# A three-helix minibinder against a MarR family regulator

The starting design is a 66-residue, three-helix minibinder seated on a mostly helical surface of its target, a MarR family winged helix-turn-helix transcriptional regulator from an unclassified Curtobacterium. Every structure and outcome here is computed, and none comes from measurement.

Target sequence: MSEPTADDDRTRREDERIDEAIDVVAALTRVEAADAALRSRLRARLGVGGTDLVVLQFIARAEAVGRAVRVKDLTQHVGMTSAATSVILERLEARGHVLREVDPTDRRSKLICLSDTTKTAMQEAVGETQDALRVVLDELGPRDRKRLVGLLDRVVRALELGVPQG

Starting design: GIDDRLEIALVLARLAGPESVRMVREQRERRRKGTSKSEKDDWLDVIFALSEGIQALARRLRRALA

In silico complex, binder last:
Amino acid sequence: MSEPTADDDRTRREDERIDEAIDVVAALTRVEAADAALRSRLRARLGVGGTDLVVLQFIARAEAVGRAVRVKDLTQHVGMTSAATSVILERLEARGHVLREVDPTDRRSKLICLSDTTKTAMQEAVGETQDALRVVLDELGPRDRKRLVGLLDRVVRALELGVPQG
Amino acid sequence: GIDDRLEIALVLARLAGPESVRMVREQRERRRKGTSKSEKDDWLDVIFALSEGIQALARRLRRALA
């Protein structure tokens, strides 16, 4: 055994840590690419653009939790002008994706809802992703799931604070 | 359980902002209370919550690694 071996081991371990970090970033990039492919399938199935899909997803999520959606909610969510939001909504309504209903609490405004046809199309478009994701999540034991959540939480916290000297 | 699936979405929702966190928490509460509409609706919500979180994570990673 020689003392130069210790320096070579330290250098090799540093190279291995760099390789592992590159692998983690690559894996996260692949997750994003898979999500982009899902969003592309949704846009194609619904015949809509990217901003259109953002609006439709917001409405779908709000309905799932029983929250009413108004034009002002969409304007705030997409960060666009009221006029631009109205153009998107007119397009979505013309294509049969959304409906406007009288707001029973404020007759001067309308509630925005998904059509039943659009909700069904969304459910069908994500069905294969649902099946695959269910299998993966069911195969994770509780310990592995907790580890995954913990690791993601650490990444999220680091990205929220920026990169200190780490 | 389905609550565990939303735990991942909740962690990622922090990057999307307080509105996203609130929506994921409300989604979990409805499922815990058994007031969810159907399993297909529940999975659609899980997938959309994850998608929003993944997009927020990707934006942050691109900024940090650029």

Binder helix 1 lies against target L137, L152 and V156, and helix 2 passes target V65 and R67. Helix 3 runs from target M122 and V126 past D35 to L28 and V25.

All substitutions are in the binder. Each mutant is built from and compared with the reference, the best design so far, which at first is the starting design.

## Along helix 3

Problem: Which word fits the predicted binding of I54S, stronger or weaker?

Solution: Much weaker. Binder I54 rests against target V31, E32 and D35. Small, polar serine probably cannot replace that packing, but the mutant cannot be placed reliably on the target, so its contacts are unknown.

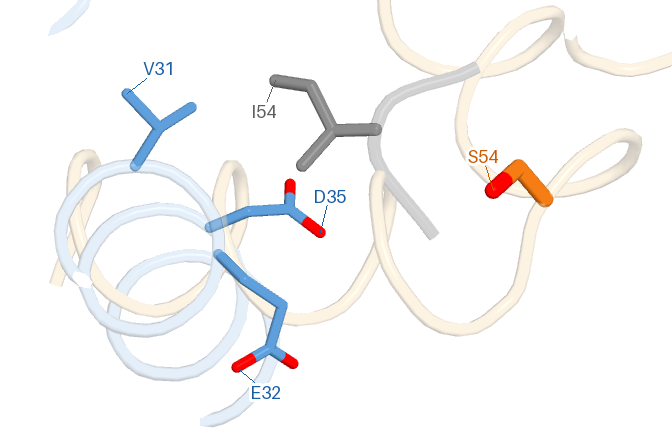
I54S laid onto the reference pose, with the old side chain gray, the new one orange, and target V31, E32 and D35 blue. Dashes in these pictures mark polar contacts in a single prediction; a bond that most other predictions lack is treated as absent in the text.

Problem: Can Q55E be made without an expected loss of binding?

Solution: Yes, predicted binding holds steady. Glutamate keeps glutamine's packing against target R39 and adds a salt bridge to it, but also sits near the negative target D35. Attraction and repulsion may cancel. The reference keeps Q55.

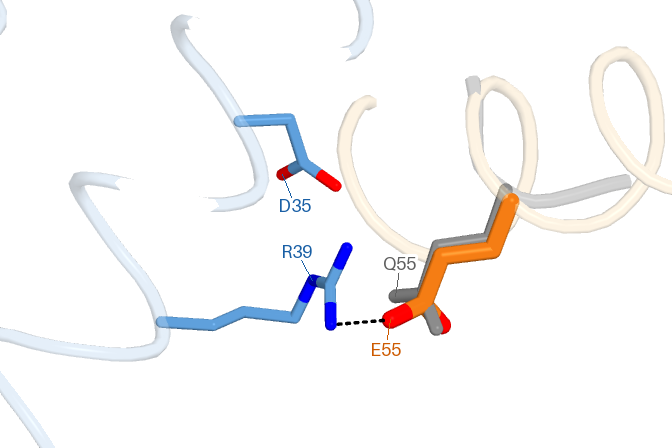
Q55E with target D35 and R39.

Problem: Does A49M+Q55R affect predicted binding?

Solution: It seems to: modelled binding weakens. Methionine leans on target R61, which alanine hardly reaches, while arginine brings a positive charge beside target R39. Binder V11, L15 and R30 also lose contacts. Repulsion or shifted packing could contribute, but neither substitution can be blamed alone.

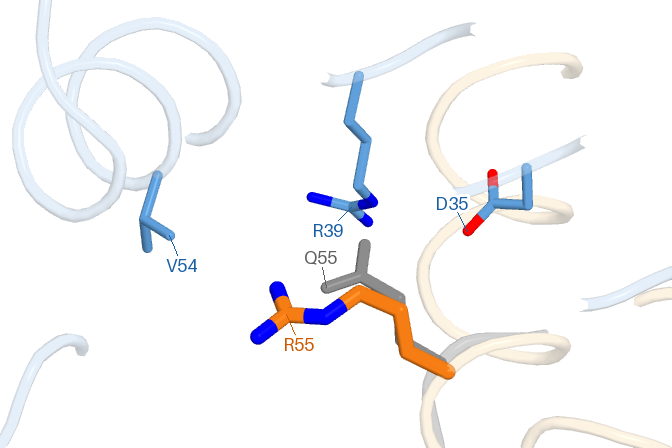
Q55R with target D35, R39 and V54.

Problem: Is I47L+L61V predicted to be a gain-of-affinity mutant?

Solution: No, predicted affinity falls. At binder position 47, leucine retains target V126 and T129 and trades Q130 for L38. At 61, the shorter valine loses target L28 and only grazes L159. That lost reach is a plausible cause, though it is not tested separately.

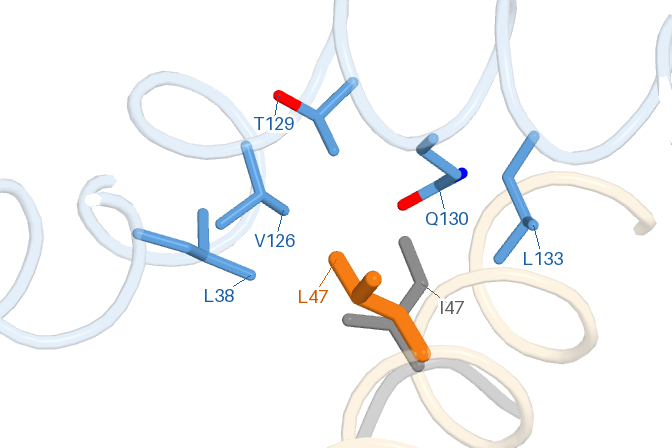
I47L with target L38, V126, T129, Q130 and L133.

## Helix 1 near target L137

Problem: Where does R5N fall in the predictions: stronger binder, weaker binder or no change?

Solution: A much stronger predicted binder, and the new reference. Asparagine keeps arginine's contact with target L137 but gives up its salt bridge to target D138. Binder I8 now also meets L137, and binder K37 no longer sits near the like-charged target K119. Perhaps the long arginine hinders seating, although the contacts do not fully explain so large an effect.

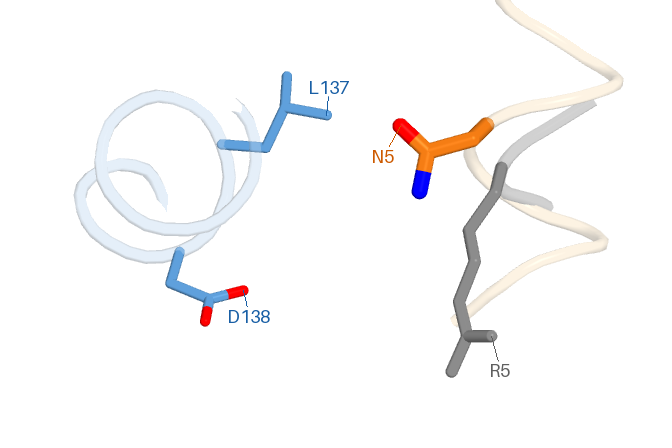
R5N with target L137 and D138.

Problem: Would N5L+R22E be expected to bind less well than the reference?

Solution: No, it is predicted to bind better, and both substitutions carry forward. Leucine adds target L133 to the L137 contact, a nonpolar match, although binder I8 leaves L137. Glutamate at 22 hardly contacts target R67 but removes the positive charge that faced it. Either change could help.

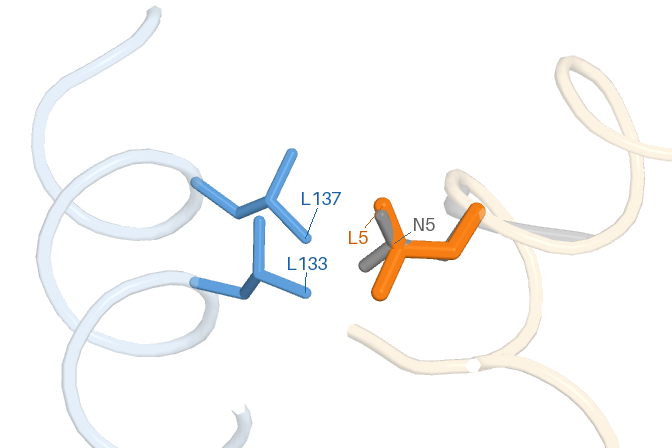
N5L with target L133 and L137.

## The two ends of helix 3

Problem: Is modelled binding stronger or weaker with L15M+L44W?

Solution: Far weaker. Methionine keeps the contacts of binder L15 with target V156 and L159 and adds E160. Tryptophan at 44 retains target M122 and Q123 but loses V126, reaching A60 and K119 instead. The salt bridge from binder D45 to target R61 also disappears. The ring may be too bulky here, though L15M could share responsibility.

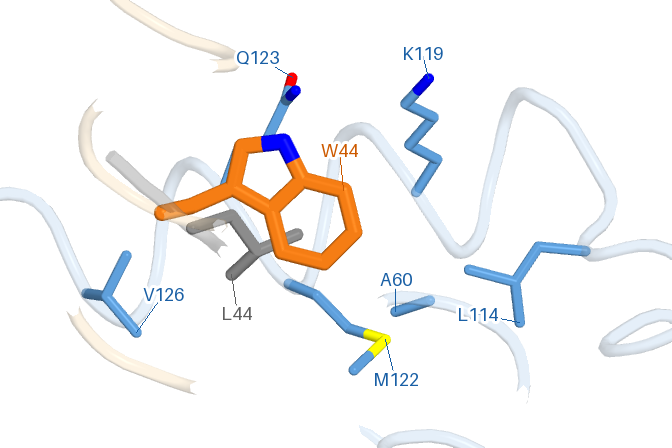
L44W with target A60, K119, M122, Q123 and V126.

Problem: Can L44Y+R60S be introduced without sacrificing predicted binding?

Solution: No, predicted binding drops sharply. Serine at 60 still touches target L159, as arginine does. Tyrosine, like tryptophan, exchanges target V126 for A60 and K119, and binder E19 loses its hydrogen bond to target H77. The repeated pattern suggests that large rings fit position 44 poorly, although neither ring is tested alone.

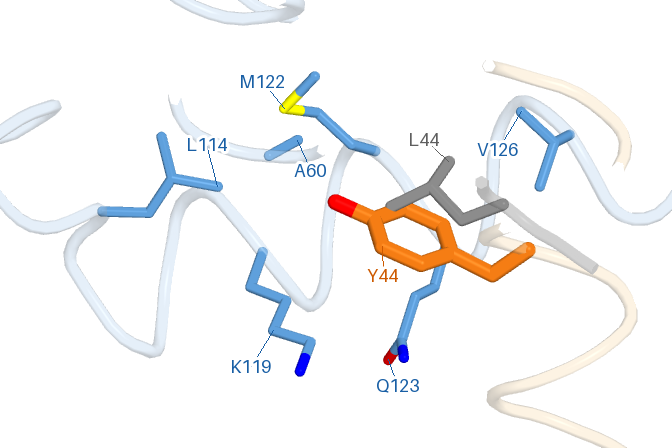
L44Y with target A60, K119, M122, Q123 and V126.

Problem: Does L5V+D45F alter how well the binder is predicted to hold the target?

Solution: It seems to: predicted binding improves, and this mutant becomes the reference. Valine keeps leucine's contacts with target L133 and L137. Phenylalanine gives up aspartate's salt bridge to target R61 and lies against R61 and V65 as well as A64. Covering nonpolar surface may be worth more than the ion pair, but the credit belongs to the two substitutions jointly.

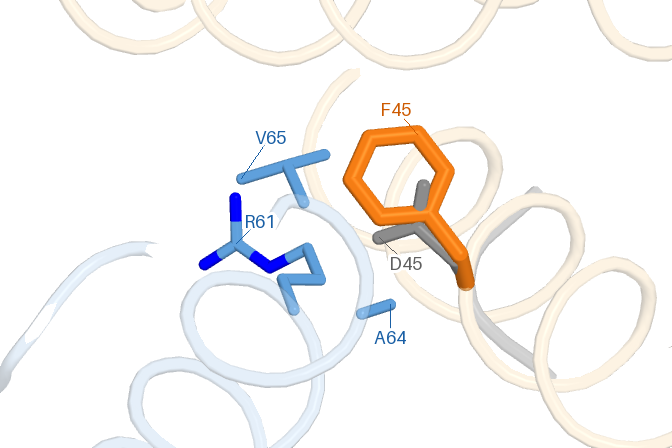
D45F with target R61, A64 and V65.

Problem: Is L61F a gain-of-affinity substitution in the predictions?

Solution: No, computed affinity is about unchanged. Phenylalanine keeps leucine's contacts with target L28 and L159 and adds V25. The site appears to have room for a ring without rewarding it, so binder L61 stays.

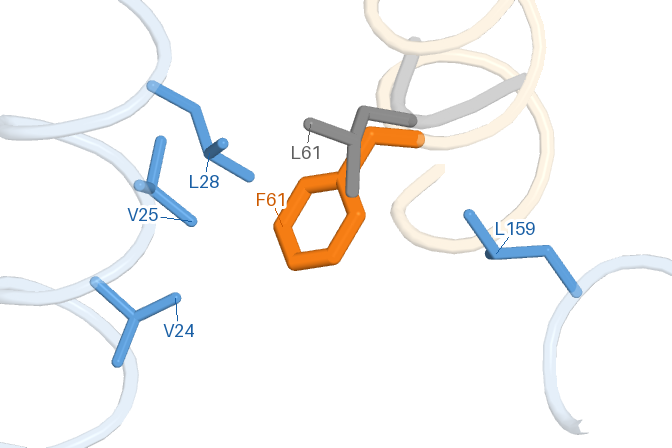
L61F with target V24, V25, L28 and L159.

Problem: Is L44D predicted to be a stronger binder, a weaker binder or no different?

Solution: A weaker binder, by prediction. Leucine nestles against target M122, Q123 and V126, whereas aspartate only brushes Q123 and Q130. Nearby binder D41 also loses its links to target K119 and Q123. A short, charged side chain probably cannot fill this largely nonpolar site.

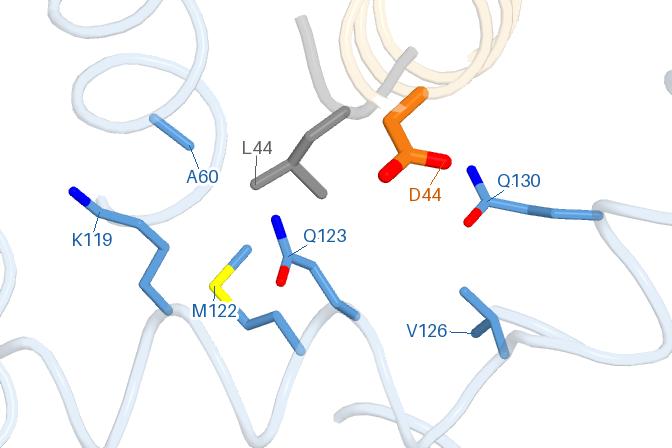
L44D with target K119, M122, Q123, V126 and Q130.

## Contacts across the three helices

Problem: Would R14H+R30I be predicted to bind less well than the reference?

Solution: No, about as well, and the reference stands. Histidine loses the salt bridges from binder R14 to target D153 and E160, but also its closeness to the positive target R157, which may offset the loss. Isoleucine at 30 preserves arginine's packing against target V65.

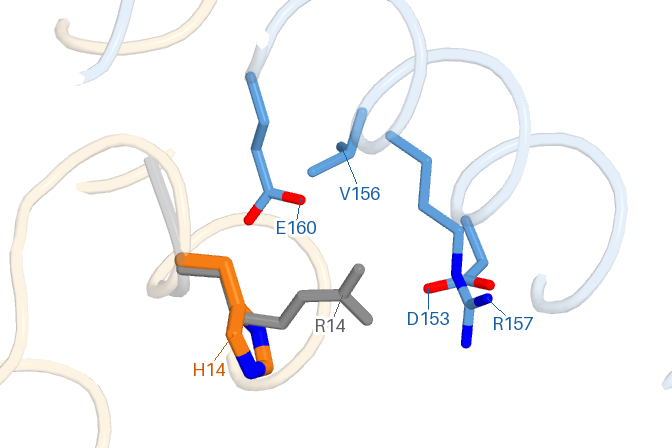
R14H with target D153, V156, R157 and E160.

Problem: Stronger or weaker: which describes the predicted binding of K37S+Q55R?

Solution: Neither; it is about equal, and the pair is not kept. Serine loses lysine's hydrogen bond to the backbone of target E63, arginine again sits beside target R39, and binder E7 gains contact with target V149. The like charge at 55 thus seems tolerable here, so it may not explain the A49M+Q55R result alone.

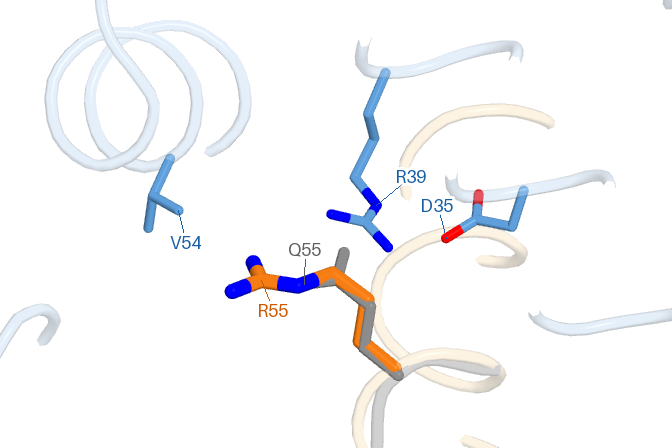
Q55R with target D35, R39 and V54.

Problem: Can L50V be made without a predicted cost to binding?

Solution: Yes, binding is expected to hold steady. Leucine only skims target L133 and valine makes no consistent target contact, so there is probably little to lose. Binder L12 and L57 pick up target L152 and L159, respectively, without evident benefit. The reference keeps L50.

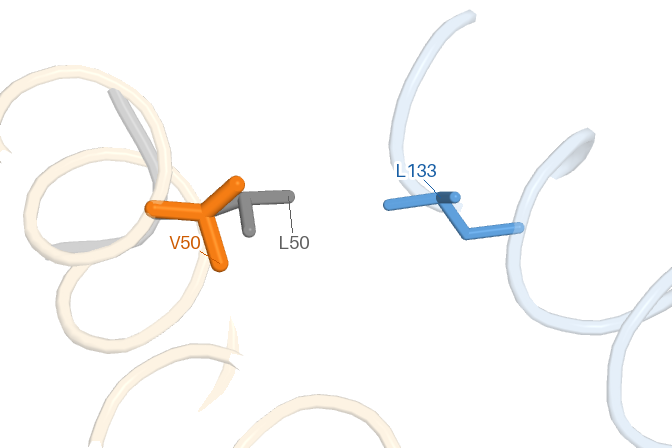
L50V with target L133.

Problem: Does E19T+A49E change modelled binding?

Solution: It doesn't appear to, and the reference stays. Threonine gives up the packing of binder E19 against target F58 and its hydrogen bond to H77. Glutamate at 49 turns a marginal contact with target R61 into a salt bridge, and binder S20 gains a hydrogen bond to the same arginine. Gains and losses may balance.

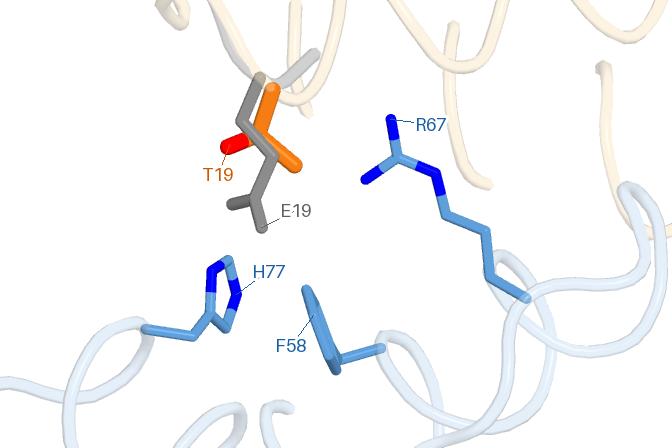
E19T with target F58, R67 and H77.

Problem: Does I8V+R14K bring a predicted gain in affinity?

Solution: No, predicted affinity is much the same, and neither substitution is kept. Valine meets target L152 as isoleucine does. Lysine retains target D153 and V156 but loses both the salt bridge to E160 and the closeness to R157, again a possibly even trade.

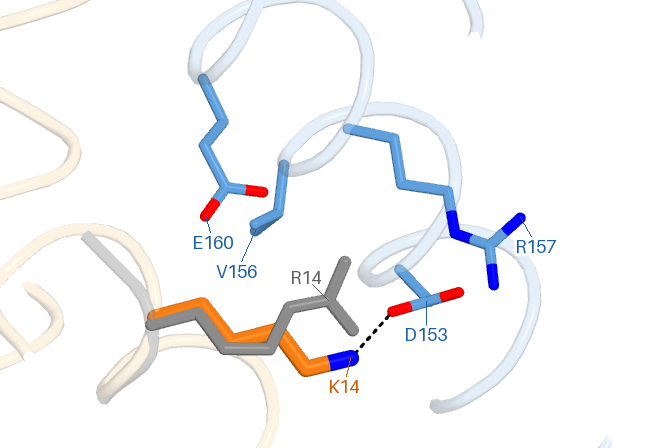
R14K with target D153, V156, R157 and E160.

Problem: Which prediction fits E22Q+L44R: stronger binder, weaker binder or no change?

Solution: A weaker predicted binder. Binder residue 22 scarcely reaches target R67 either way. Arginine at 44 touches target M122 and hydrogen-bonds to Q123 but loses V126, and binder D41 again parts from target K119 and Q123. The resemblance to L44D points to position 44 as the likelier cause.

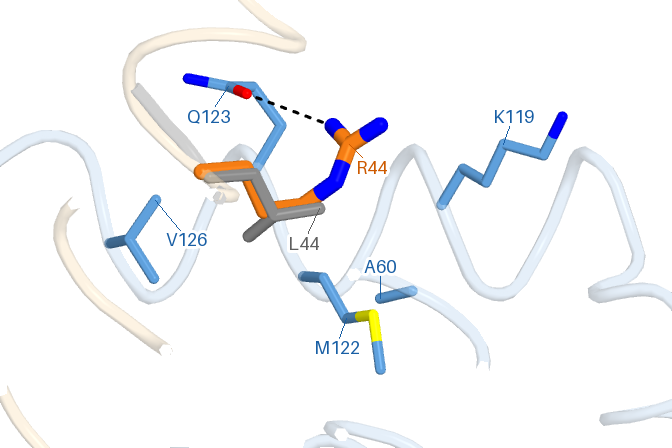
L44R with target A60, K119, M122, Q123 and V126.

## The whole interface

The best design is the L5V+D45F mutant. It differs from the start by R5V+R22E+D45F and is predicted to bind far better, with a confidently modelled interface.

Final design: GIDDVLEIALVLARLAGPESVEMVREQRERRRKGTSKSEKDDWLFVIFALSEGIQALARRLRRALA

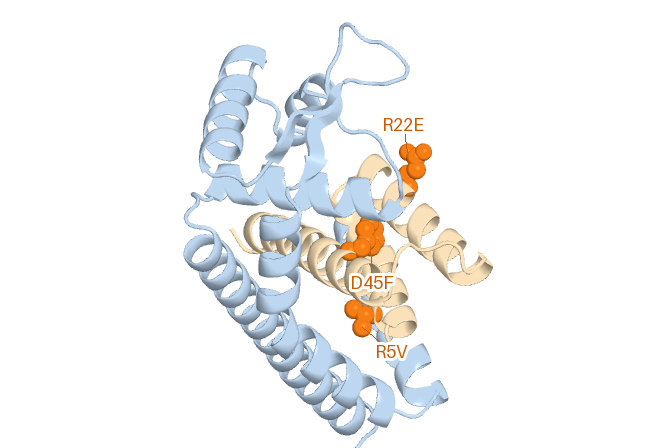
The final complex, with the target pale blue, the binder pale orange and the side chains that differ from the start as orange spheres.

The predictions favor a nonpolar face along binder helix 3: leucine at 44 against target M122 and V126, isoleucine at 47 and 54, and leucine or phenylalanine at 61. Binder F48 also packs broadly, though it is never varied. Position 5 does better with an uncharged side chain beside target L137 than with arginine. Paired substitutions support phenylalanine at 45 over target R61, A64 and V65, and glutamate instead of arginine at 22 near target R67.

Binder positions 8, 14, 30 and 50 tolerate the substitutions tried, and mutants with added salt bridges at 49 or 55 show no net predicted gain. The predictions disfavor serine at 54, charges or large rings at 44 and, less certainly, a shorter side chain at 61.